# Mutating a nanobody against a glycosyl-hydrolase 97 domain

A binding site made of β-strands and their flanking loops poses a double chemical problem. Its leucine, valine and methionine side chains offer greasy surface to cover, but among them lie polar groups that give up water when buried and need new partners. Here the site belongs to a Bacteroidota protein containing a glycosyl-hydrolase 97 C-terminal oligomerisation domain, and the binder is a 116-residue nanobody.

Target sequence: MKKVPTTWDETLFVEGYPGDYVVLARRKGNNWYIAGINAEKKPKKLKLTLPMLGGKIPLLYNTNKANEPIMQVMYVNKKGKVFVTMQPESGFVIVL

Starting nanobody: QVQLQESGGGLVQAGGSLRLSCVASGRLSGNYPRVWFRQAPGKERKFVAAIARGNTSYAESVKGRFTISRDNAKNTVHLQMNSLKPEDTAVYYCHSRDYSRGEDYWGKGTQVTVSS

Structure prediction before any mutation:
């Protein structure tokens, strides 16, 4: 099964600016999905605080400089600090 | 059902080495992280190392001394522990999460004891 939920138990605005980028966090049951979209034509480095990921091992799906999909495993400290770089006109998803 | 089984624990003198193994059975995707945690007496369970699709992550306290690796053909993950210290004494647990179902799986643990 490759389905993302079509309904959510919780939706949070994490950060963003219109026309620039947006990061949202959504929860269904015990699963979290943090998605970011960079609408600009330049890379954007983000420092995020995501308490729901603290002490957990989420998967990061992102895009490298060659515009190729990549996946990384990440340990998130208990303070929930996460660093993600979005390529131009691309995005990421963190799955827990 | 996913079942995780650890092996390779034991008693070793400080400075020595041990190699832990975690074998998974059942429907666990090979792309999901396999994670080692440890729990010392009277303390909470703490992250040690994780691997997914060749990407690795380590706790600062074990960096440079421990190496995690994966044998996908045997659905087995190894933790090579070198330069062991008494502070590494703990029960070591293997963990995985089914990210599609939101389900966590834990092994029963293997004891590692490092004598000074």
């Amino acid at each position: 099964m490759k389905k993302v939920p079509t309904t959510w138990d919780e939706t949070l605005f994490v950060e963003g600016y219109p026309g620039d980028y947006v990061v949202l966090a959504r929860r269904k049951g015990n699963n979290w999905y943090i998605a970011g979209i960079n609408a600009e034509k330049k890379p954007k480095k983000l420092k995020l605080t995501l308490p729901m990921l603290g002490g957990k091992i989420p998967l990061l799906y992102n895009t490298n400089k060659a515009n190729e999909p990549i996946m990384q495993v990440m340990y998130v400290n208990k303070k929930g600090k996460v660093f993600v770089t979005m390529q131009p006109e691309s995005g990421f998803v963190i799955v827990l | 059902q996913v079942q995780l089984q650890e092996s390779g624990g034991g008693l070793v003198q400080a400075g020595g080495s041990l190699r832990l193994s975690c074998v998974a059975s059942g429907r666990l995707s090979g792309n999901y992280p396999r994670v080692w945690f440890r729990q010392a007496p009277g303390k909470e369970r703490k992250f040690v190392a994780a691997i997914a699709r060749g990407n690795t992550s380590y706790a600062e306290s074990v960096k440079g001394r421990f190496t995690i690796s994966r044998d996908n053909a045997k659905n087995t993950v190894h933790l090579q522990m070198n330069s062991l210290k008494p502070e590494d004494t703990a029960v070591y647990y293997c963990h995985s999460r089914d990210y599609s179902r939101g389900e966590d799986y834990w092994g029963k643990g293997t004891q590692v004891t490092v004598s000074s």

All structures and binding outcomes here are computed, not measured. Residues are numbered sequentially along each chain, without an antibody numbering scheme. Each design is made from, and compared with, the baseline, meaning the best design so far.

## T56S

Following T56S, the target is predicted to be bound about as well as by the baseline. The mutation removes a methyl group from CDR2, but neither threonine nor serine keeps a steady hold on the target here. The starting nanobody remains the baseline.

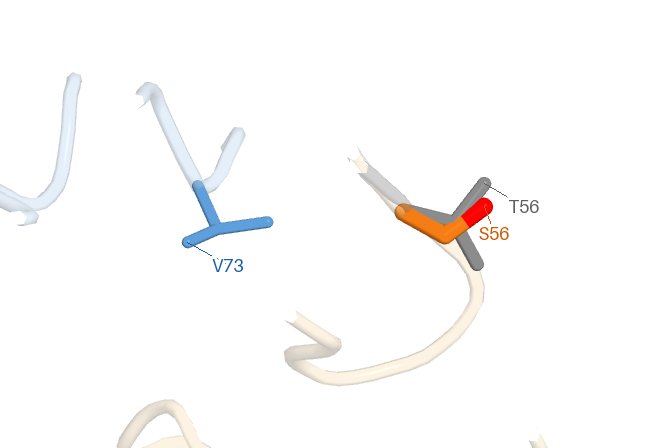
T56S near target Val73, with the old side chain in gray, the new one in orange and the target in blue. Throughout, dashed lines are the polar contacts of just the one model drawn; the description keeps to bonds found in a majority of the models.

## Y32F

With Y32F, predicted affinity stays roughly put. Tyr32 in CDR1 only grazes target Leu59, and phenylalanine, which lacks the hydroxyl, makes no lasting contact. Meanwhile, binder Tyr99 gains packing against target Pro58 and loses a backbone hydrogen bond to target Asn31. The mutation is not kept.

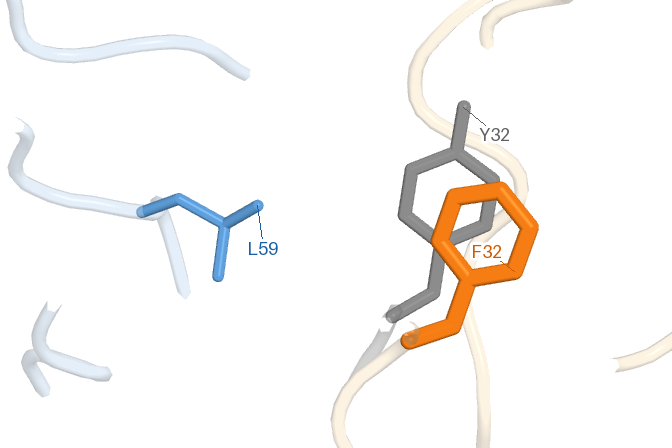
Y32F beside target Leu59.

## R97Y

Consider R97Y. Relative to the baseline, computed affinity is lowered. Arg97 in CDR3 hydrogen-bonds to the backbone of target Asn30 and lies against target Leu96, whereas the tyrosine variant cannot be placed reliably on the target. A rigid ring may be a poor substitute for a flexible chain with a charged tip. Arg97 stays.

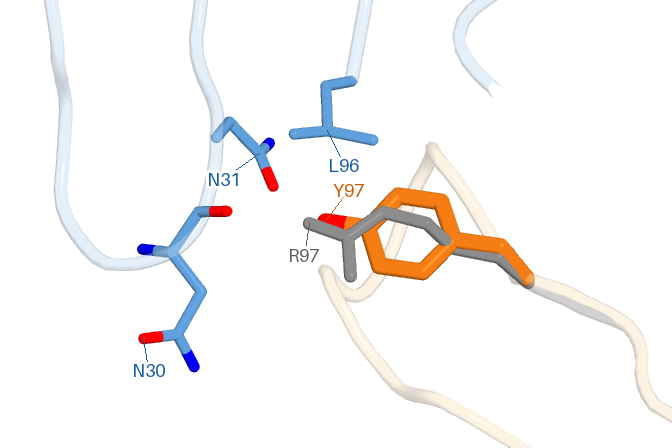
R97Y laid onto the earlier design's pose, with target Asn30, Asn31 and Leu96.

## N55T

Applied to this binder, N55T is predicted to be neutral. Asn55 in CDR2 hydrogen-bonds to the backbone of target Met71 and rests on target Gln72, while threonine merely brushes Met71. Those asparagine contacts therefore seem dispensable, perhaps because water can replace them at little cost. The baseline is unchanged.

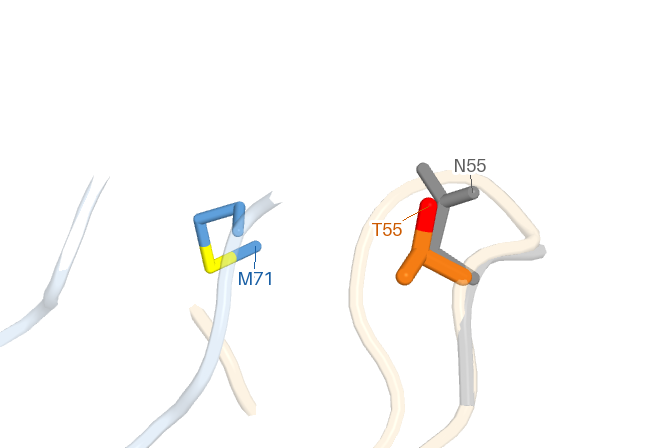
N55T near target Met71, with the old binder laid onto the new pose.

## V35Y and Y99E

Predicted affinity after V35Y and Y99E: reduced. Val35 in CDR1 sits against target Ile57. Tyr99 in CDR3 covers target Leu59, Val95 and Leu96 and hydrogen-bonds with target Asn31 and the Ile57 backbone. The double mutant has no dependable binding pose. Tyrosine could crowd position 35, and glutamate could be costly among greasy side chains, but the effects cannot be separated. Both are discarded.

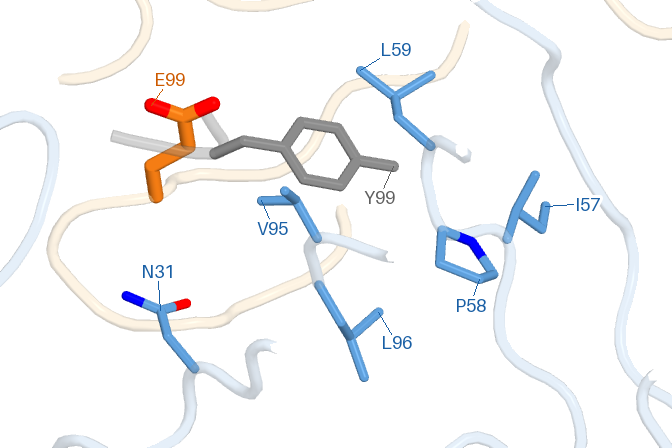
Y99E with target Asn31, Ile57, Pro58, Leu59, Val95 and Leu96.

## S57N

Following S57N, the target is expected to be bound better than by the baseline. Ser57 in CDR2 has no stable contact, whereas the longer asparagine hydrogen-bonds to the backbone of target Val73. Satisfying a backbone group on a strand is a plausible source of the gain.

Other contacts shift too. Binder His95 replaces Val35 against target Ile57, Tyr99 picks up target Pro58, and the hydrogen bonds from Arg97 to target Asn30 and from the Tyr99 backbone to target Asn31 disappear. This design becomes the baseline.

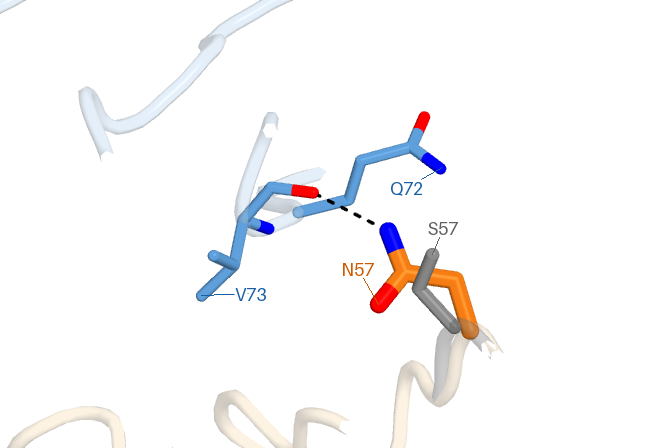
S57N by target Gln72 and Val73, with the old binder laid onto the new pose.

## R97I

With R97I, predicted affinity falls sharply. In this baseline Arg97 simply leans on target Leu96, so a hydrophobic replacement might look reasonable, yet the isoleucine variant finds no convincing pose. Arginine apparently supplies something beyond that packing, possibly reach or charge, and is retained.

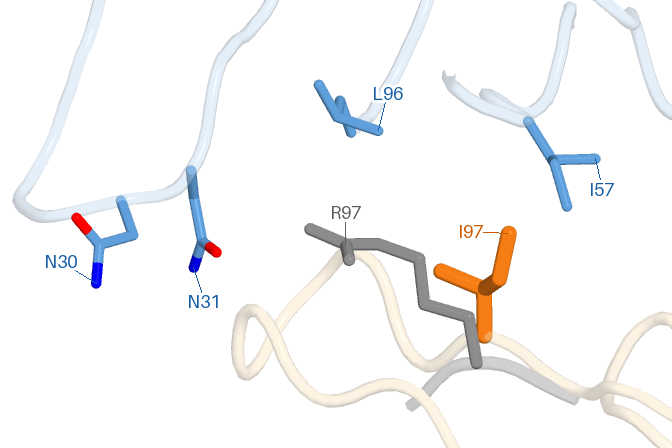
R97I laid onto the earlier design's pose, with target Asn30, Asn31, Ile57 and Leu96.

## N31H and Y99F

Consider N31H with Y99F. Relative to the baseline, predicted affinity is lowered. The binder's Asn31, in CDR1, scarcely meets target Met71, while Tyr99 hydrogen-bonds to the target Ile57 backbone and contacts Pro58, Leu59 and Val95. The variant's placement is uncertain. Losing the tyrosine hydroxyl is a plausible cause, though the histidine may also contribute. Neither mutation is kept.

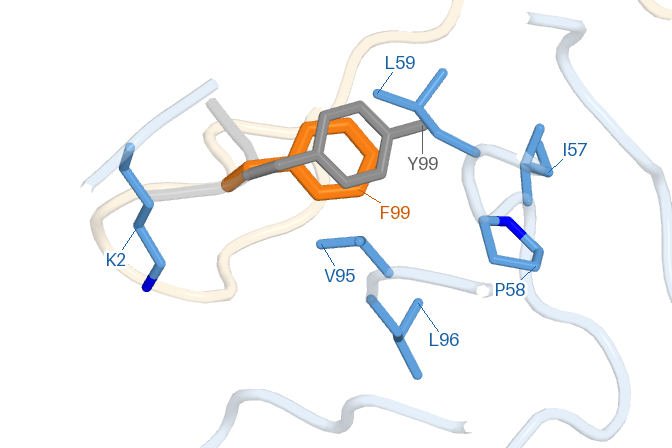
Y99F with target Lys2, Ile57, Pro58, Leu59, Val95 and Leu96.

## R97L

Applied to this binder, R97L is predicted to be strongly detrimental. Arginine's contact with target Leu96 again gives way to an unsettled pose. Leucine, unlike isoleucine, does not branch next to the backbone, so such branching cannot be the whole problem. All the replacements tried are uncharged and shorter than an extended arginine, suggesting that charge, length or both matter. Arg97 stays.

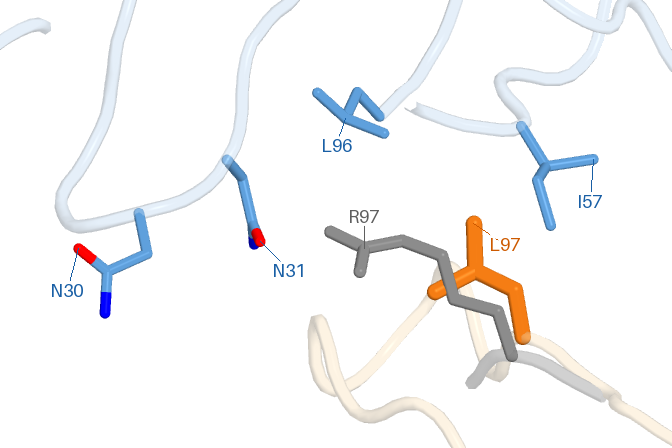
R97L laid onto the earlier design's pose, with target Asn30, Asn31, Ile57 and Leu96.

## R101K

Computed affinity after R101K: essentially unchanged. This CDR3 mutation preserves the positive charge, and neither side chain engages the target consistently. The baseline still carries S57N alone.

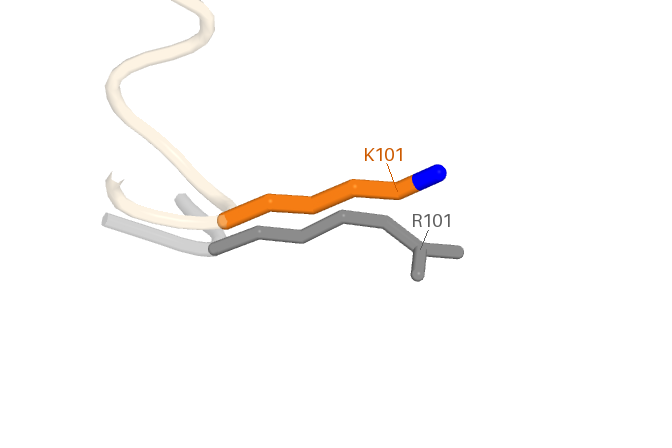
R101K, with no target residue close enough to be drawn.

## P33V

Following P33V, the target is predicted to be bound far better than by the baseline. Pro33 in CDR1 lies against target Leu59 and Val73, while valine contacts target Ile57 instead. Binder Val35 and Phe47 also close on Ile57, and Asn55 gains a hydrogen bond to the target Val73 backbone. Binder His95 lets go of Ile57, and Tyr99 of target Pro58.

The likely benefit is a tighter hydrophobic cluster around Ile57. Removing proline also restores a backbone NH and relaxes a constraint on the chain, which may help the binder settle. P33V joins S57N in the baseline.

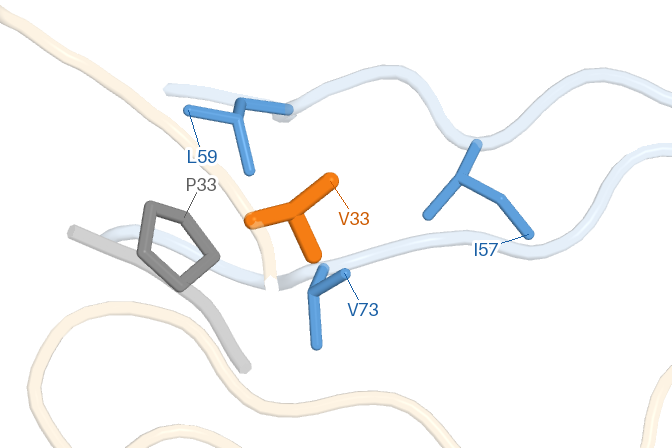
P33V with target Ile57, Leu59 and Val73.

## V33E

With V33E, predicted affinity drops steeply. Where valine packs against target Ile57, glutamate only skims Ile57 and Val73, and binder Tyr99 loses touch with target Val95. A carboxylate is costly to strip of water, and these nonpolar neighbours probably offer nothing in return. Val33 is retained.

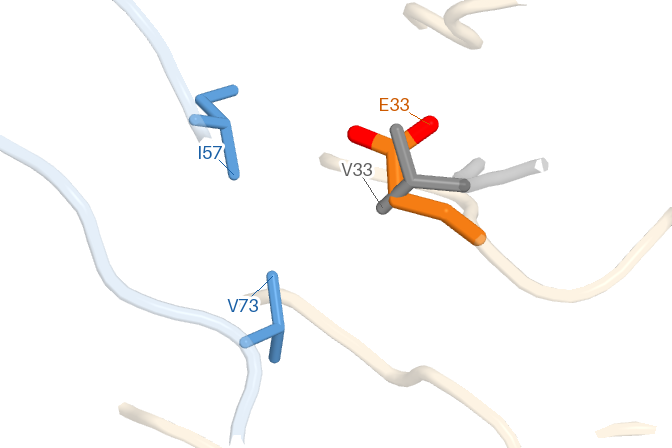
V33E beside target Ile57 and Val73.

## N55S

Consider N55S. Relative to the baseline, modelled affinity is neither clearly raised nor lowered. Asn55 now lies along target Met71, Gln72 and Val73, hydrogen-bonding to the Met71 and Val73 backbones. Serine keeps the Gln72 contact and the Val73 bond, while binder Ala52 gains packing on Met71 and Val73. As with threonine, a small polar residue seems sufficient. The baseline keeps Asn55.

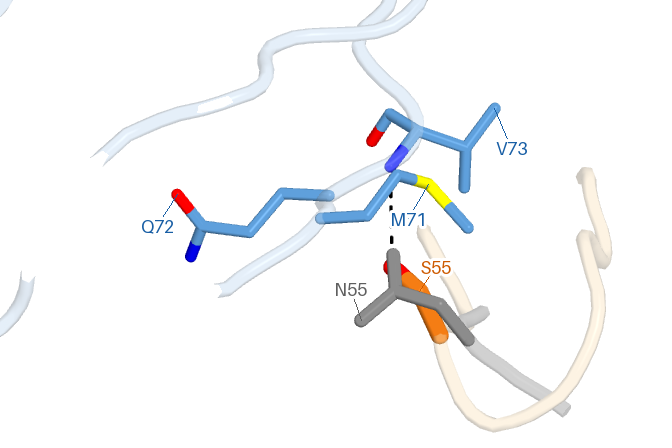
N55S along target Met71, Gln72 and Val73.

## N31Y and Y99W

Applied together, N31Y and Y99W are predicted to be highly detrimental. Binder Asn31 hardly reaches target Leu59 and Tyr61, whereas tyrosine packs and hydrogen-bonds at target Met1 and Lys2. Trp99 keeps Tyr99's contacts with target Asn31, Leu59 and Leu96 and adds a backbone bond to Lys2, but loses Val95 and the bond to the Ile57 backbone. Binder Phe37 also loses target Ile57, and Asn55 loses its Met71 bond and Gln72 contact.

New contacts at a potentially mobile chain end may be poor compensation for a disturbed central interface. Neither mutation can be blamed alone, and both are dropped.

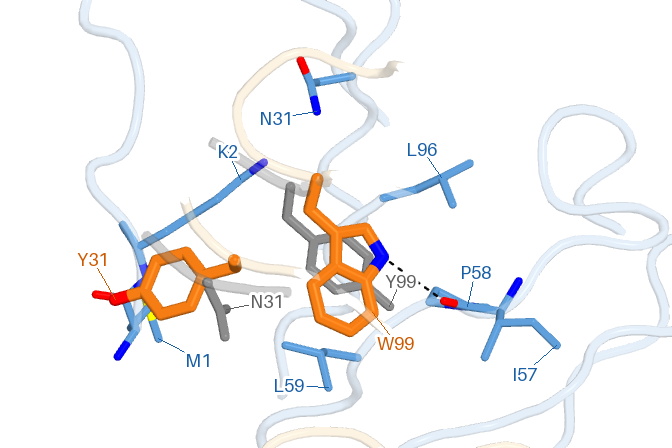
N31Y and Y99W with target Met1, Lys2, Asn31, Ile57, Pro58, Leu59 and Leu96.

## A52F and R101S

Predicted affinity after A52F and R101S: improved. Ala52 in CDR2 makes only glancing contact with target Leu59, Met71 and Val73, and phenylalanine packs against them all. Position 101 just brushes target Asn31 as either arginine or serine. Binder Arg53 loses target Met71, and Asn55 gives up its Met71 hydrogen bond and Gln72 contact.

Filling a hydrophobic gap is an appealing explanation, but neither mutation is tested alone, so the gain belongs to the pair. Both enter the baseline.

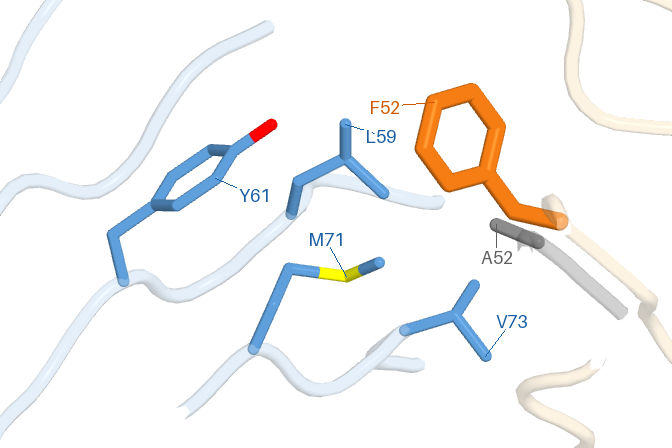
A52F with target Leu59, Tyr61, Met71 and Val73.

## N31F and V33E

Following N31F and V33E, the target is expected to be bound far worse than by the baseline. Binder Asn31 has no persistent contact, while Val33 packs against target Ile57. With both replaced, no credible pose emerges. V33E alone was already very damaging in the predictions, so it could account for this result, leaving phenylalanine's effect unknown. Both are rejected.

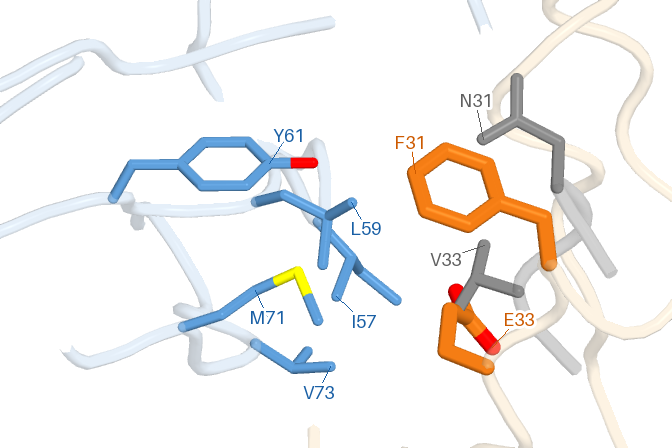
N31F and V33E with target Ile57, Leu59, Tyr61, Met71 and Val73.

## E103Y

With E103Y, predicted affinity stays about the same. Trading a charge for an aromatic ring is a large chemical change, but neither residue at this CDR3 position makes sustained contact with the target. The mutation is not kept.

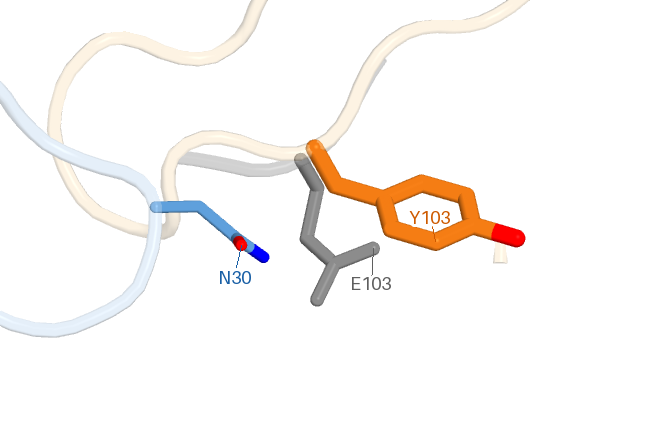
E103Y near target Asn30.

## The resulting nanobody

The best design overall carries P33V, A52F, S57N and R101S. It is predicted to bind far better than the starting nanobody, with a confidently modelled interface.

Final nanobody: QVQLQESGGGLVQAGGSLRLSCVASGRLSGNYVRVWFRQAPGKERKFVAAIFRGNTNYAESVKGRFTISRDNAKNTVHLQMNSLKPEDTAVYYCHSRDYSSGEDYWGKGTQVTVSS

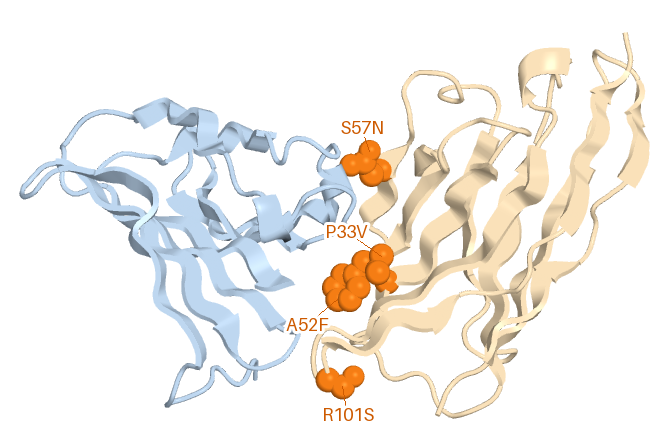
The final complex, with the target in pale blue, the binder in pale orange and the side chains that differ from the start as orange spheres.

## What this target wants from a binder

The predictions favor close hydrophobic cover bordered by polar contacts to the target's backbone. Binder Val33, Val35 and framework Phe47 gather around target Ile57, with Phe47 also touching Tyr75, and valine at 33 does much better than proline or glutamate. Binder Phe52, introduced together with Ser101, covers target Leu59, Met71 and Val73.

Among the polar contacts, the predictions favor asparagine at binder position 57, bonding to the target Val73 backbone, and arginine at 97, bonding to the target Asn30 and Leu96 backbones. Binder Tyr99 links the target Ile57 backbone with the Leu59 and Leu96 side chains and appears worth keeping, although it is only ever changed alongside another residue. Framework Glu44 forms a salt bridge with target Lys78, whose value is untested.

Binder positions 32, 55, 56, 101 and 103 tolerate the substitutions tried. The predictions argue against a negative charge at 33, against hydrophobic or aromatic replacements for Arg97, and against adding contacts at the target's N-terminus at the expense of those around Ile57.